The target is an NTF2-related export protein from a flowering plant (Magnoliopsida), possibly just one domain of it: MAETNKGRSEEEVARAFVNHYYHLFDNDRSSLSTLYNPTSLLTFEGQKIYGVEDIFNKLKQLPFDQCRHLISTVDSQPSSMAGGCGGILVFVSGSIQLHGEDHPLRFSQTFHLVPLPQGSFFIQNEMFRLNYG

The starting binder is a nanobody: EVQLVESGGGLVQAGGSLRLSCAASGRTSSIASVGWFRQAPGKERTFVARIFFVGDTTYYADSVKGRFTISRDNAKNTVYLQMNSLKPEDTAIYYCAAVGIEDVVTGPQYWGQGTQVTVSS

The site combines a helical surface, including the target's Val13, Phe17 and His20, with strands and a turn running from its Pro115 to Phe121. Numbering is sequential along each chain, not an antibody scheme. Every mutation is in the binder, and the residues it touches are the target's. All structures and effects here come from computation, and none from experiment.

What happens if we begin with S29F and I31L in CDR1? The starting design has no reliable pose, so neither old residue has known contacts. Computed binding stays about level. The variant also fails to settle on the target, and we keep the starting design.

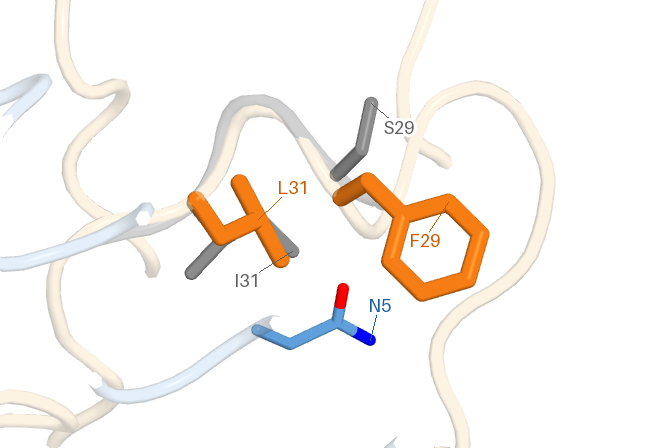
S29F and I31L near the target's Asn5, with the old binder laid onto the new pose, old side chains gray, new ones orange and target residues blue. Dashes in these pictures mark polar contacts in a single prediction; the text follows the consensus of the predictions, so the two can differ.

How about T57Y in CDR2 with I101L in CDR3, again with no old contacts to go on? The pair is predicted to weaken binding and is dropped. The pose remains uncertain, so there is no structural explanation to offer.

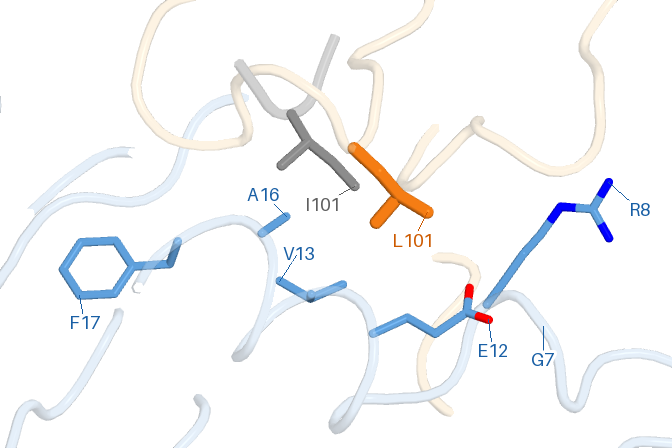
I101L with the target's Arg8, Glu12, Val13 and Ala16.

Suppose we make T57I and, in CDR3, Q109H, where neither old residue has an established partner? Computed binding goes up, and this becomes the best design so far. A credible pose appears, with Ile57 against the target's Gly86 and Pro115 and His109 grazing Gln118. Isoleucine plausibly suits that small nonpolar patch, though we cannot divide the credit between the mutations.

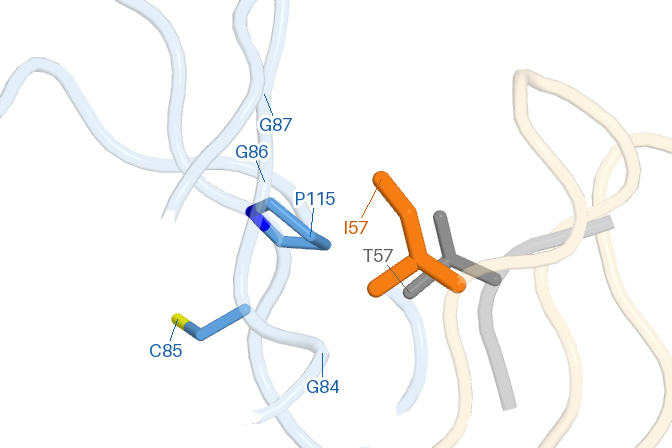
T57I with the target's Gly86 and Pro115.

What does G100L do, replacing a CDR3 glycine that has no consistent target contact? It is predicted to strengthen binding, and we carry it forward. Leu100 has no consistent contact either, and the binder's Val104 actually loses its packing on the target's Val13. Contacts do not explain the gain; perhaps replacing a flexible glycine steadies the loop.

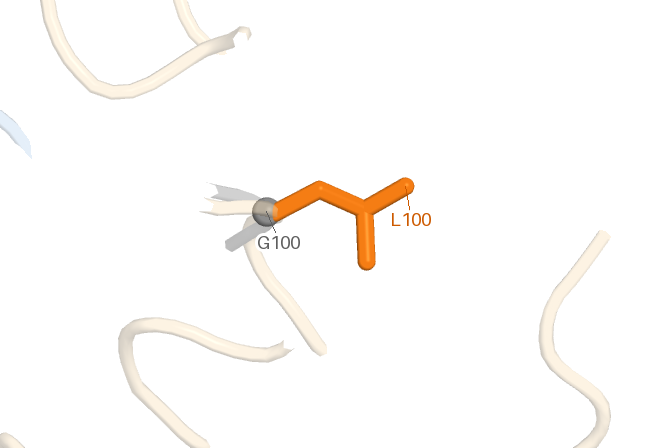
G100L, with no target residue close enough to draw.

Where do V104I and P108E take us? In CDR3, Val104 rests on the target's Phe121 and hydrogen-bonds to it backbone to backbone, while Pro108 has no regular partner. Computed binding rises, and both mutations join the best design so far. Ile104 keeps those interactions and also reaches Val13 and Phe17, and the binder's Val99 now meets Gly119, although its Arg50 stops packing on Gln118. The extra carbon probably fills a hydrophobic hollow, but Glu108, while making no steady contact, may contribute too.

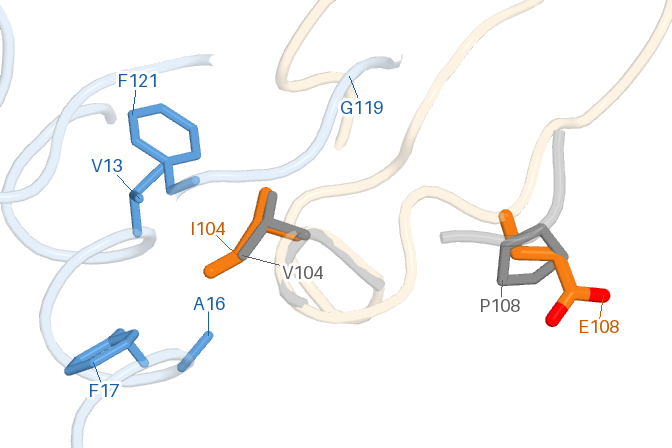
V104I and P108E with the target's Val13, Phe17 and Phe121.

What about V54A and Y59R in CDR2? Val54 lies against the target's Ser9, Glu10 and Ile88; Tyr59 covers Pro115, Leu116 and Pro117 and hydrogen-bonds to the Pro115 backbone. This step is predicted to weaken binding, so we leave it behind. Ala54 falls short of Ile88, and Arg59 merely brushes Gly84 through Gly86 and Pro115, without the hydrogen bond. A flexible, charged chain is likely a poor substitute for a ring lying across prolines, though either mutation could be responsible.

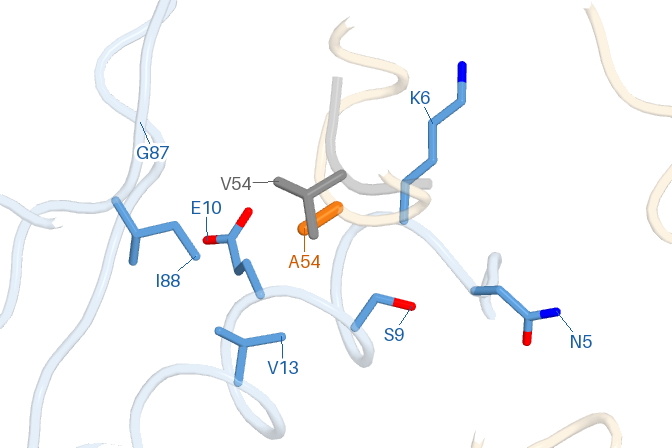
V54A with the target's Ser9, Glu10 and Ile88.

How does the interface respond to F52N with Y59H? Phe52, also in CDR2, packs against the target's Pro115, Leu116, Gly119 and Phe121, near Tyr59 on the Pro115 to Pro117 stretch. Computed binding drops sharply, and neither mutation stays. Asn52 only skims Pro115 and Phe121, while His59 retains just Pro117 and loses the hydrogen bond. Smaller, more polar side chains seem unable to cover this largely nonpolar surface.

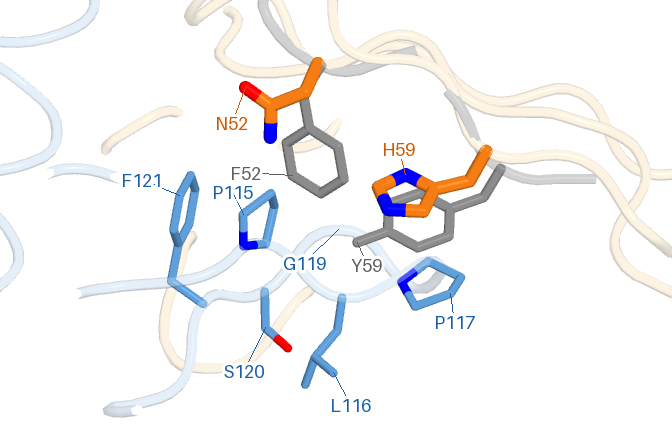
F52N and Y59H with the target's Pro115 through Pro117 and Phe121.

And if we try F53V and V54L? Phe53 makes no lasting target contact, while Val54 touches Ser9, Glu10 and Ile88. Computed binding hardly moves, so the best design so far stands. Val53 likewise finds no partner, and Leu54 keeps Glu10 and Ile88 but not Ser9. This edge of the interface appears to tolerate some reshaping.

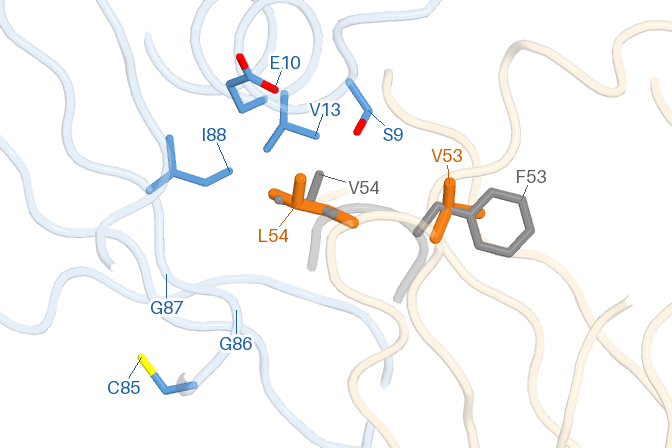
V54L and F53V with the target's Ser9, Glu10 and Ile88.

What follows from S33K in CDR1 together with I101L? Ser33 lightly touches the target's Gly119, and Ile101 sits on Glu12 and Val13. The combination is predicted to weaken binding greatly and is discarded. No trustworthy pose survives. A long, charged lysine may not fit where serine did, but I101L also featured in an earlier setback, and neither mutation is tested alone.

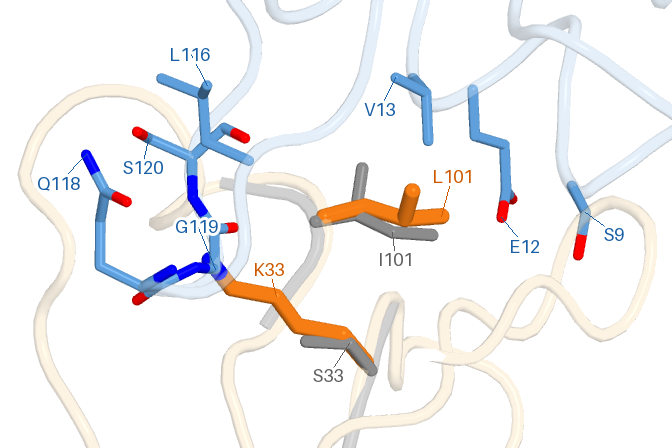
I101L and S33K, with the variant laid onto the earlier design's pose, near the target's Glu12, Val13 and Gly119.

What would you expect of V99S and V105D in CDR3? Val99 packs on the target's Gly119, and Val105 on His20 and Leu35. Computed binding falls steeply, and both valines remain. Ser99 makes only glancing contact with Gln118 and Gly119, while Asp105 stays against His20 and hydrogen-bonds to it but loses Leu35. The new bond probably cannot repay the lost nonpolar packing and the cost of partly burying a charge.

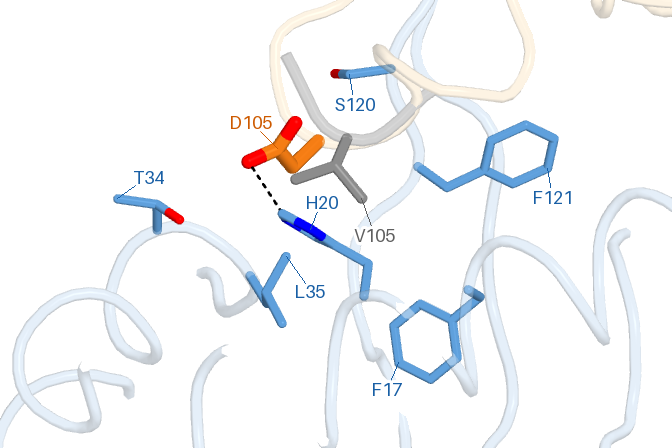
V105D with the target's Phe17, His20 and Leu35.

What difference does F52Y make, adding a hydroxyl to the ring that lies on the target's Pro115, Leu116, Gly119 and Phe121? Computed binding is essentially unchanged, so Phe52 stays. Tyr52 preserves the packing and hydrogen-bonds to the backbone of Leu116, Gly119 and Ser120, but the binder's Val54 loses Ile88 and its Ile57 loses Pro115. Those losses, or the cost of stripping water from the hydroxyl, may cancel the benefit.

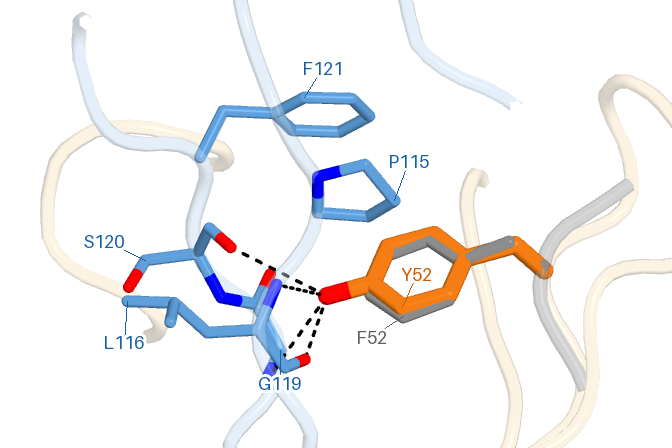
F52Y with the target's Leu116, Gly119, Ser120 and Phe121.

How do S29W and R50H fare? Ser29 just reaches the target's Arg8 and Glu12; Arg50, in CDR2, hydrogen-bonds to the backbone of Pro117 and Gln118 and packs on Gly119. Together they are predicted to weaken binding substantially, and we set them aside. Trp29 bonds to Arg8 through its own backbone. His50 still packs on the turn and bonds to Pro117, but the Gln118 bond passes to the binder's His109. Histidine may lack arginine's reach, although the bulky tryptophan could also be at fault.

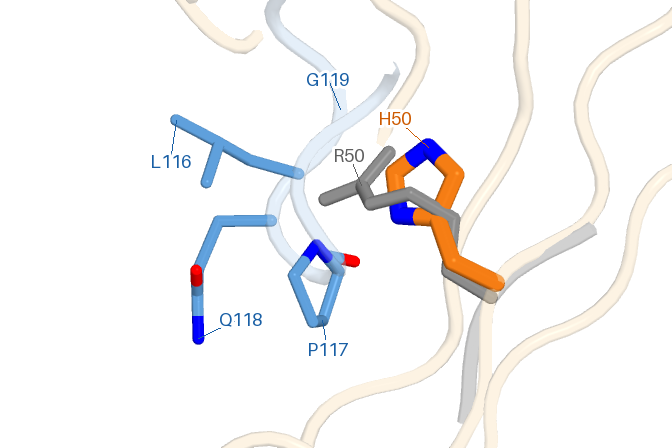
R50H with the target's Pro117, Gln118 and Gly119.

What happens with H109F alone, given that His109 only grazes the target's Gln118? Computed binding goes down a long way, and we keep histidine. Phe109 grazes the same residue, so the contacts do not account for the loss. Histidine's polar nitrogens might matter beside Gln118 or for the shape of CDR3.

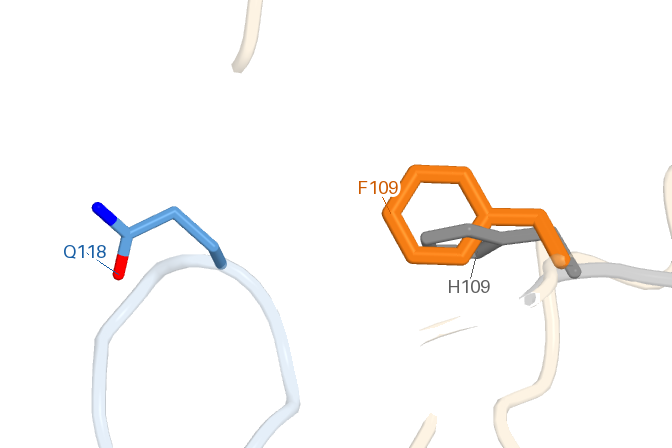
H109F with the target's Gln118.

Consider R50K with F52P: what becomes of the interface? Arg50 bonds to the backbone of the target's Pro117 and Gln118, and Phe52 packs between Pro115 and Phe121. The step is predicted to weaken binding severely and is not retained. The binder no longer has a dependable pose. Lysine keeps the charge but lacks arginine's broad hydrogen-bonding head, while proline removes the aromatic ring and may distort CDR2; either could explain the result.

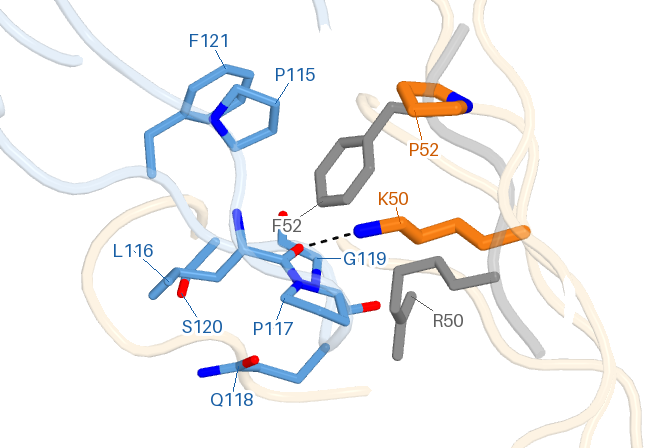
R50K and F52P with the target's Pro115 through Phe121.

What do S29Q and I104A bring? Ser29 brushes the target's Arg8 and Glu12, while Ile104 packs on Val13, Phe17 and Phe121 and pairs with the Phe121 backbone. Down goes computed binding, and the best design so far is unchanged. Gln29 remains peripheral, adding a light touch on Asn5. Ala104 holds on to Phe121, hydrogen bond included, but loses Val13 and Phe17, which suggests an underfilled hollow.

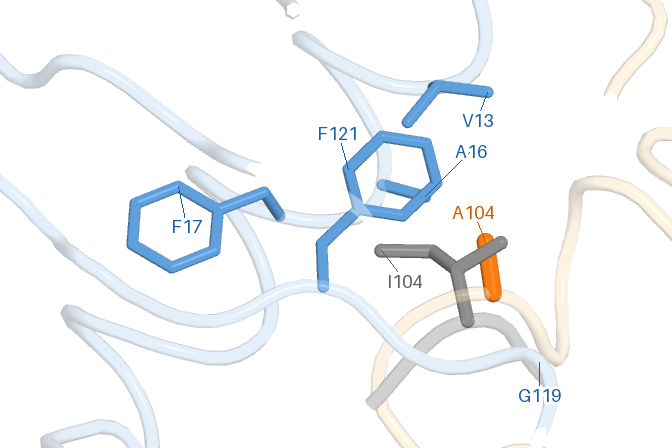
I104A with the target's Val13, Phe17 and Phe121.

And what of G55S with I104F? Gly55 in CDR2 has no stable target contact, and Ile104 occupies the hollow formed by the target's Val13, Phe17 and Phe121. These mutations are predicted to weaken binding markedly, so neither is adopted. Ser55 skims Gly86, and Phe104 keeps Phe17, Phe121 and the backbone bond but trades Val13 for Ala16. The ring may be too bulky, or CDR2 may need glycine's flexibility.

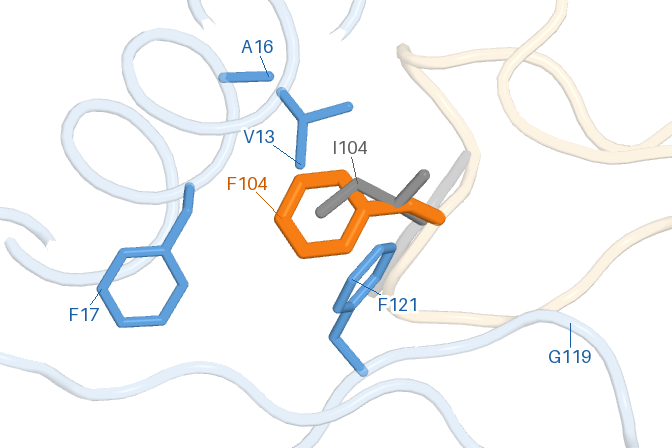
I104F with the target's Val13, Ala16, Phe17 and Phe121.

How does F53N play out, where Phe53 has no steady partner on the target? Computed binding stays much the same, and we do not take it up. Asn53 only just meets Ser9. As with valine earlier, the position seems too far from the main interface to matter much.

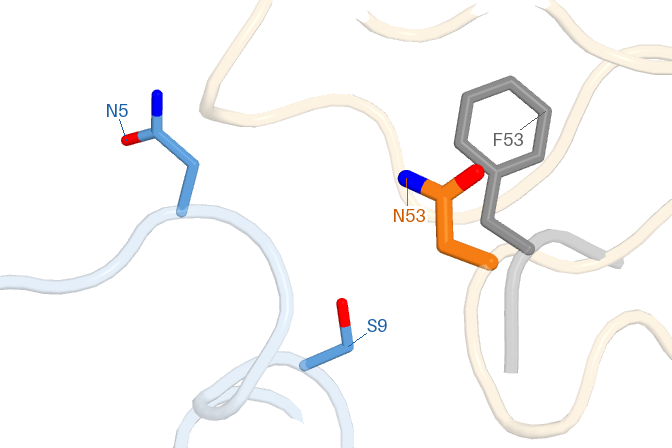
F53N with the target's Asn5 and Ser9.

The best design overall carries T57I, G100L, V104I, P108E and Q109H: EVQLVESGGGLVQAGGSLRLSCAASGRTSSIASVGWFRQAPGKERTFVARIFFVGDITYYADSVKGRFTISRDNAKNTVYLQMNSLKPEDTAIYYCAAVLIEDIVTGEHYWGQGTQVTVSS

It is predicted to bind far more strongly than the starting design, with moderate confidence in the modelled interface.

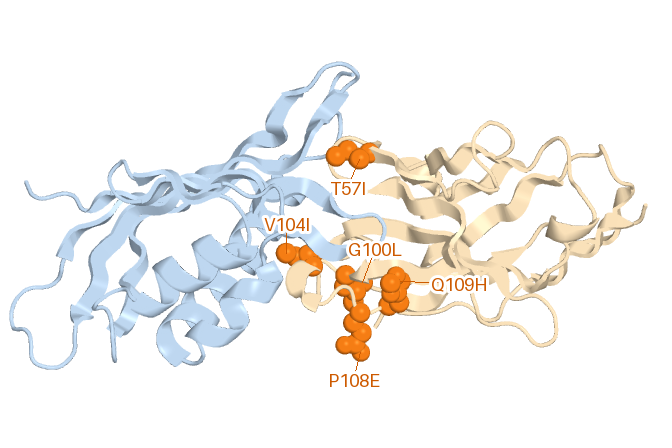
The whole final complex, with the target pale blue, the binder pale orange and side chains that differ from the start as orange spheres.

So what does this target want? Along its Pro115 to Phe121 stretch, the predictions favor an aromatic ring at binder position 52, either phenylalanine or tyrosine, with Tyr59 across the prolines and Arg50 bonding to the backbone of the turn. The binder's Phe47, Ile57 and Val99 add nonpolar packing around them. On the helical side, they favor medium-sized hydrophobic residues: binder Ile104 among Val13, Phe17 and Phe121, Ile101 on Glu12 and Val13, Val105 on His20 and Leu35, and valine or leucine at 54. Binder Leu100 and His109 are favored despite little or no contact, while position 53 is permissive.

The predictions argue against small or charged replacements at the packing positions, alanine or phenylalanine at 104, and phenylalanine at 109, though only the last was tested alone. They also give no reason to trade close nonpolar packing for extra hydrogen bonds.